Tuning a minibinder against a NadR/Ttd14 AAA domain protein

The target, a NadR/Ttd14 AAA domain-containing protein from Bacteroidia: MAEKIKHIVITGPESTGKTELARGLAEHFQTTWVPEYARSYVENLGRPYTRKDVETIARHQLLQEKEFQAKAQNGFLFFDTWLIITKIWFEVVYGECPDWVKEHISQSPIDLFLVCDTDLPWIPDSVRENGGEKRDELMEMYCREIESFGFPYAIVSGSGKARLNNALKFIHEKL

The starting binder, 76 residues long: QESRRERRLREIREFIRFLRERAEDEIAFFARVYLERTMEAAERTGDEELLAELVEFGERLMRIFEEAERRNGRAN

The site is mostly helical. The binder's second helix lays I27, F30, V33 and Y34 across a largely hydrophobic target surface that includes V42, Y49, W89, V92 and V93. Its third helix runs from target V93 toward the charged region around target E137, while the loop before its second helix meets target P13 and S15. All structures and binding effects here are computed, and only experiments could confirm them.

The starting binder is our first lead, and the first candidate carries E26→Y/Y34→M/F65→R/N72→E. Think of this set as a large predicted downgrade to binding. No reliable pose emerges. In the lead, E26 hydrogen-bonds to target T81, Y34 rests on target Y49 and V93, F65 touches target L138, and N72 bonds to the backbone of target R135. With all four changed together, none can be singled out.

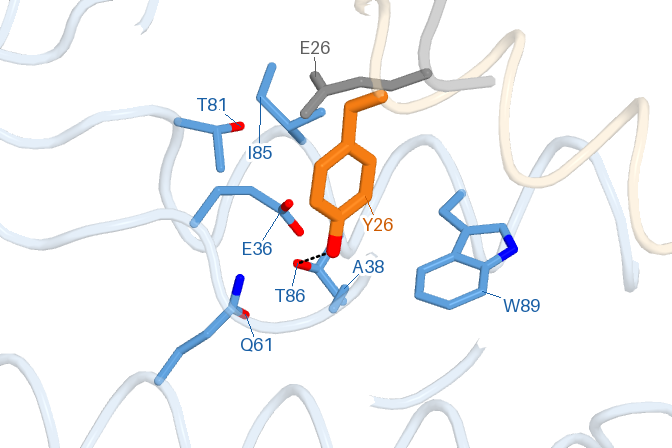
E26→Y near target E36, T81 and I85, with the old side chain gray, the new one orange and target residues blue. Each close-up shows one of several predicted models, with close polar atoms joined by dashes; the description keeps to bonds found in a majority of the models.

The binder with L61→I should bind less avidly than the current lead, by prediction. Both side chains only graze target V92 from the third helix. Elsewhere, binder E24 loses a hydrogen bond to target S15, but the local contacts offer no clear explanation.

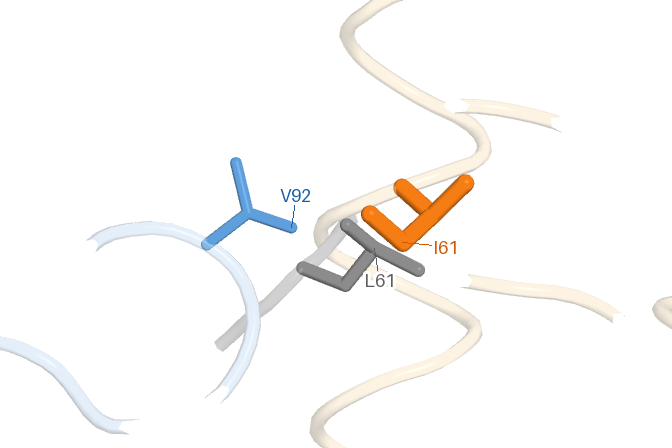
L61→I beside target V92.

With F30→Y, the modelled complex seems about as tightly bound. The ring keeps its contacts with target A38, V42 and W89, and the new hydroxyl reaches target E36. An added hydrogen bond need not pay off, perhaps because both partners give up water to form it. The lead stays unchanged.

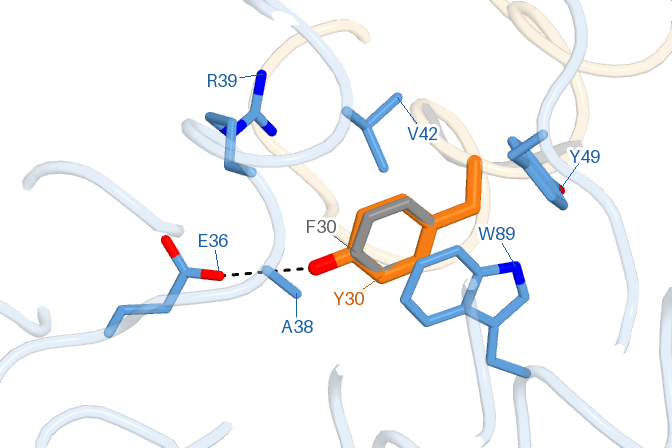
F30→Y among target E36, A38, V42 and W89.

Next comes F30→Y/T38→N, and the predicted call is enhanced binding. Y30 again bonds to target E36, and N38, on the second helix, settles against target P48, which threonine only brushed. Since tyrosine alone was neutral, N38 appears to make the difference, at least alongside Y30. Both substitutions enter the lead.

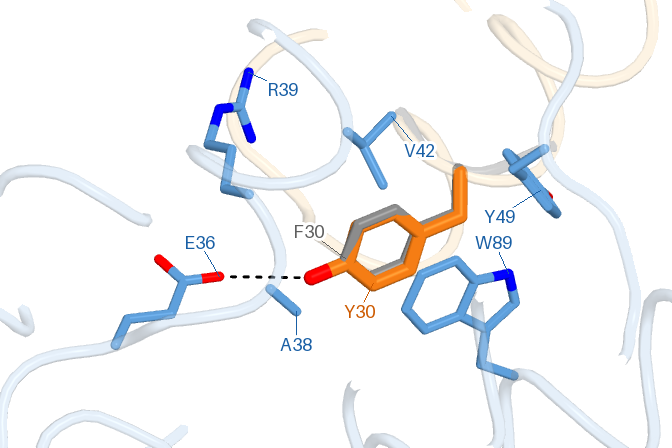
F30→Y, one of the pair, with target E36, V42, Y49 and W89.

Think of D25→N/F29→Y/L61→I/E69→D as an expected upgrade to binding. In the loop, N25 keeps target L138 but lets go of target P13 and Y142. Y29 stays on target R39 and V42 while leaving E43. I61 now sits against target V92, and the shorter D69 stops pressing on target E137, though the like charges remain close.

Shedding an acid and shortening another may suit this acid-rich site, but no substitution can claim the gain individually. L61→I was unfavorable alone, so either its effect depends on context or the others outweigh it. All four are carried forward.

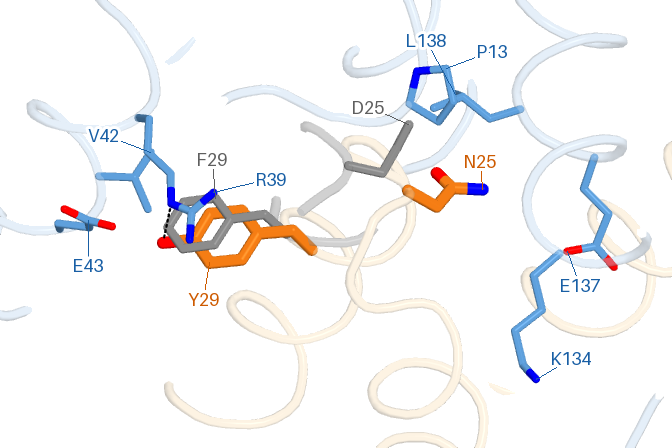
D25→N and F29→Y with target P13, R39, V42, E43 and L138.

The binder with R22→K/E26→N/Y30→F/Y34→F is expected to bind less avidly than the current lead. Two salt bridges disappear, one from R22 to target E137 and one that E26 now makes to target K18. N26 bonds to target R39 instead. F30 keeps the main ring contacts, while F34 loses target Y94. The missing charge pairs are a plausible cause, though not an isolated one, and the lead stands.

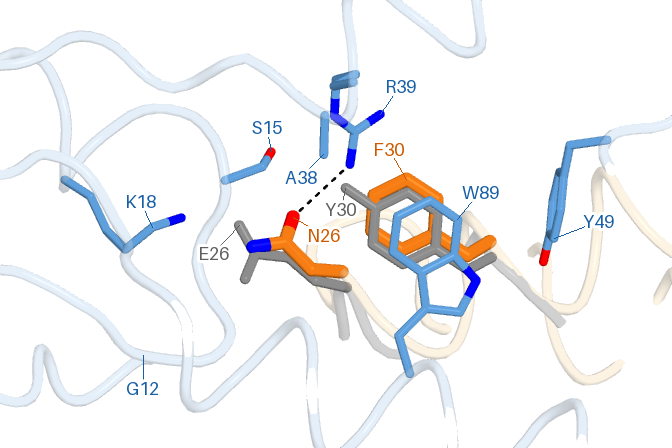
E26→N and Y30→F with target K18, A38, R39 and W89.

With F65→L, the computed complex seems more loosely bound. In the current lead, this third-helix ring lies against target E137 and M141, whereas leucine scarcely reaches target E137 and L138. Nearby, binder A68 also loses target M141. Hydrophobicity alone seems insufficient here, and the ring's reach and broad face probably matter. F65 stays.

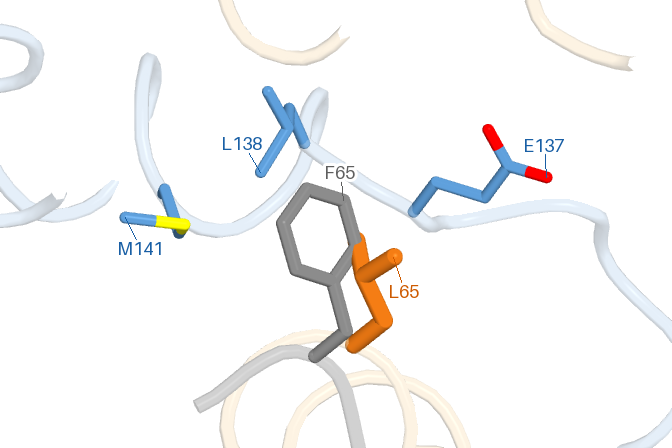
F65→L near target E137, L138 and M141.

For I27→V/L50→R, the predicted call is little change in binding. Valine keeps target I85, I88 and V92 but no longer touches W89, so this hydrophobic patch seems to tolerate a slightly smaller side chain. Position 50, in the third helix, makes no lasting target contact either way. Neither substitution is kept.

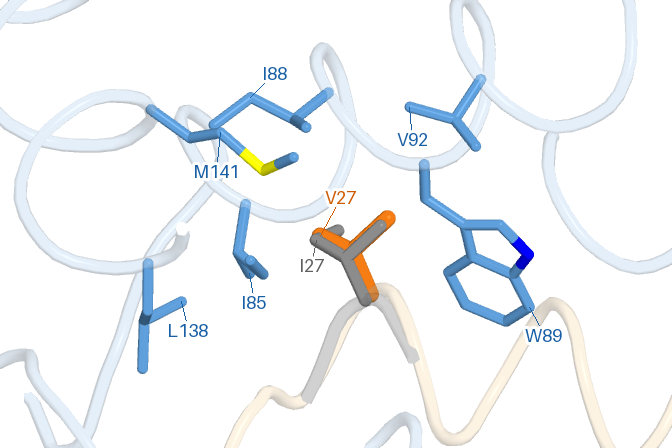
I27→V against target I85, I88, W89 and V92.

Think of A41→E as a neutral substitution for predicted binding. Alanine on the second helix has no steady target partner, and glutamate only skims target P48, which offers no charge to pair with. The lead keeps alanine.

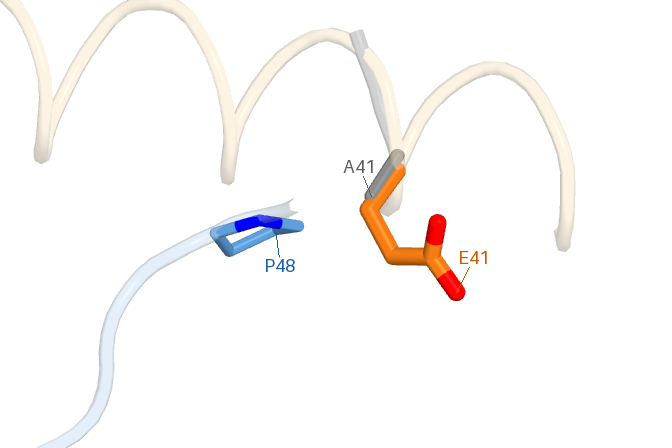
A41→E beside target P48.

The binder with R60→L is predicted to bind far less avidly than the current lead. From the third helix, arginine hydrogen-bonds to the backbone of target V92 and V93, at the end of a target helix, where exposed carbonyls typically welcome a positive donor. Leucine cannot make those bonds and finds no stable contact. The pose shifts, and binder R22 loses its salt bridge to target E137. R60 therefore looks like an anchor for the whole interface, and it stays.

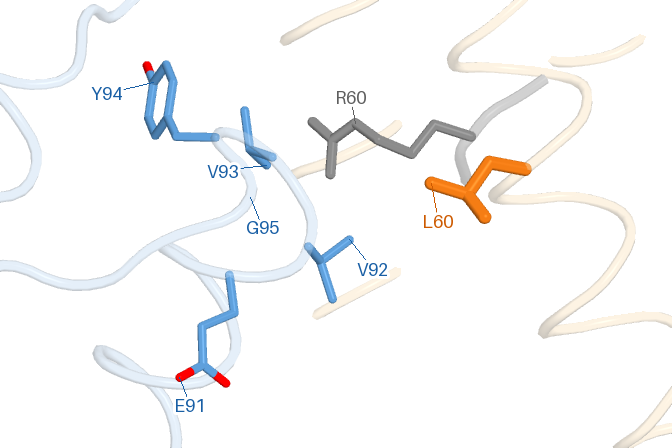
R60→L with target V92, V93, Y94 and G95.

With R74→S, the predicted complex seems just as tightly bound. Near the binder's tail, R74 touches target E133 and forms a salt bridge with target D136, and serine gives up both. A charge pair on an exposed loop may be worth little because water competes for it. The lead is unchanged.

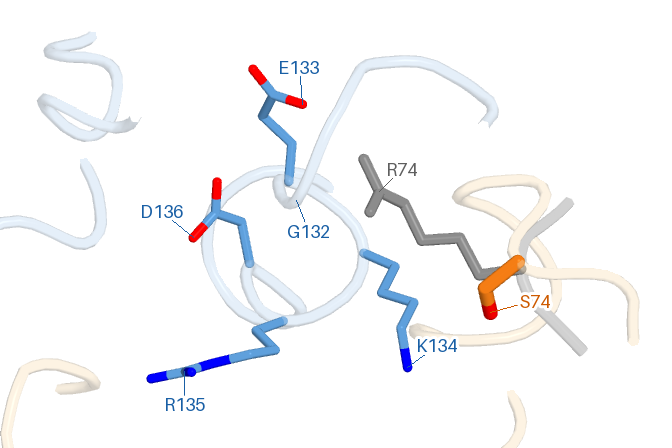
R74→S near target E133 and D136.

Turning to E24→P/I27→V/Y29→F/A68→R, the predicted call is sharply reduced binding. The pose moves, and V27 leaves its hydrophobic patch for target L138. P24 meets target S15 and R39, F29 regains target E43, and R68 loses alanine's contacts with target E137 and M141. Valine was tolerated earlier and phenylalanine was the starting residue, so suspicion falls on a proline constraining the loop or an arginine crowding a close fit. Neither is tested alone, and the set is dropped.

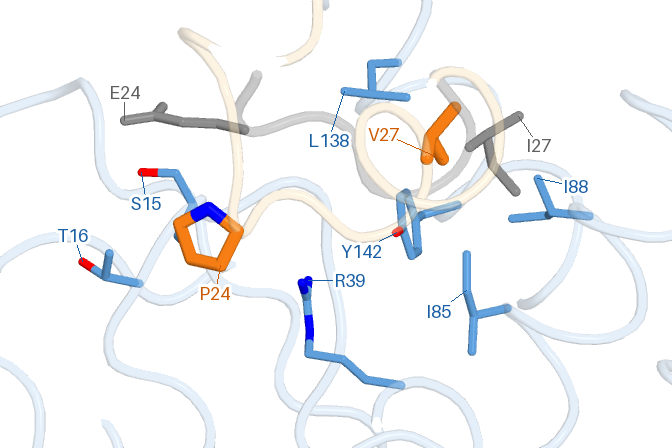
I27→V and E24→P with target S15, R39, I85, I88 and L138.

Think of E24→L/E26→L/Y30→V/Y34→F as a steep downgrade to modelled binding. The binder finds no dependable pose. E24 had only light contacts, but L26 cannot keep the salt bridge to target K18, V30 removes the ring lying on target V42 and W89, and F34 lacks tyrosine's hydroxyl. Any of these might contribute, and the lead stands.

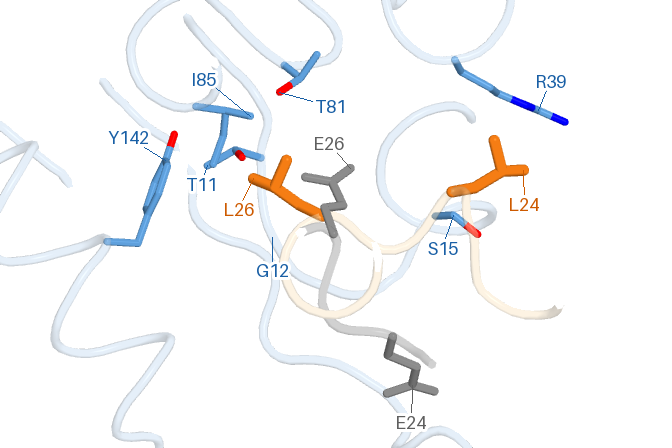
E26→L and E24→L with target S15, R39, T81 and I85.

The binder with N72→S is expected to bind about as avidly as the current lead. At the end of the third helix, asparagine bonds to the backbone of target D136, while serine bonds to the backbone of neighboring R135. One small polar residue apparently stands in for another, and N72 remains.

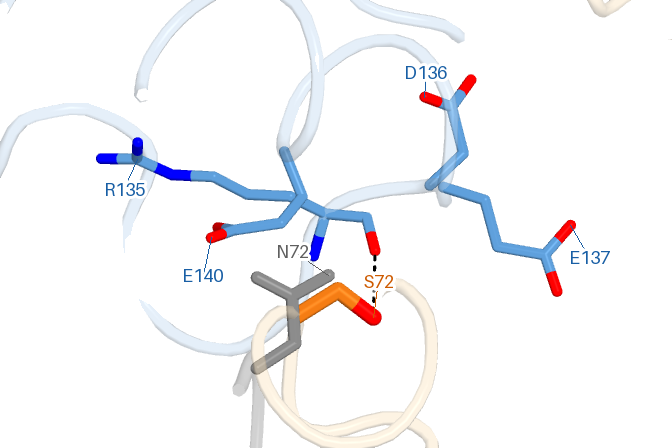
N72→S with target R135, D136 and E140.

With F57→T, the computed complex seems more tightly bound. Threonine touches target V93 from the third helix, just as phenylalanine did. The gains appear elsewhere: binder R60 now lies against target Y94 and G95, and binder Y30 bonds to the backbone of target R39, although binder E26 leaves target I85. The smaller residue may give R60, one helical turn away, room to settle. T57 joins the lead.

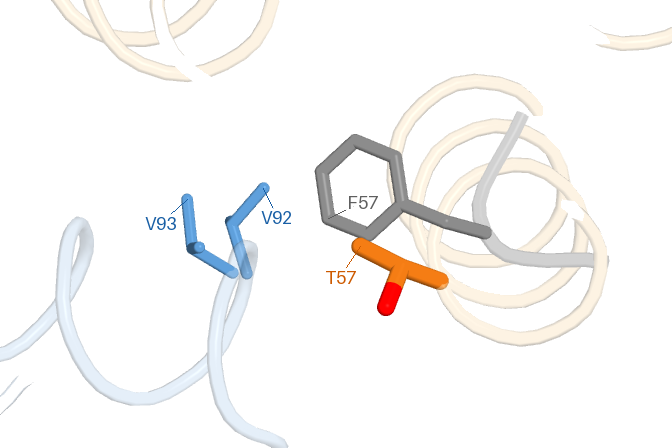
F57→T beside target V92 and V93.

That lead is the best design overall, with far better predicted binding than the start and a confidently modelled interface. It carries D25→N/F29→Y/F30→Y/T38→N/F57→T/L61→I/E69→D.

Its sequence is: QESRRERRLREIREFIRFLRERAENEIAYYARVYLERNMEAAERTGDEELLAELVETGERIMRIFEEADRRNGRAN

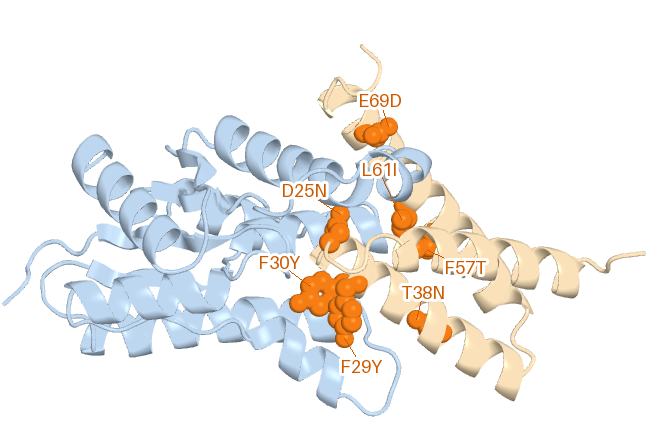
The final complex, with the target pale blue, the binder pale orange and side chains that differ from the start as orange spheres.

For this target, the predictions favor a hydrophobic core held by well-placed polar anchors. The clearest preferences are arginine at binder position 60 for the backbone of target V92 and V93, phenylalanine at 65 against target E137 and M141, and threonine over phenylalanine at 57. The core uses a branched aliphatic residue at 27 and aromatic rings at 30 and 34, facing target W89, Y49 and their neighbors. Asparagine at 38 is favored alongside Y30. Binder R22 and E26, paired with target E137 and K18, look worth keeping, though they were changed only in groups.

Binder positions 41, 50, 72 and 74 tolerate the substitutions tried without predicted gain. The predictions argue against leucine at 60 or 65 and, less directly, against combinations that strip the charge from 26 and the ring from 30, or that put proline at 24 and a bulky residue at 68.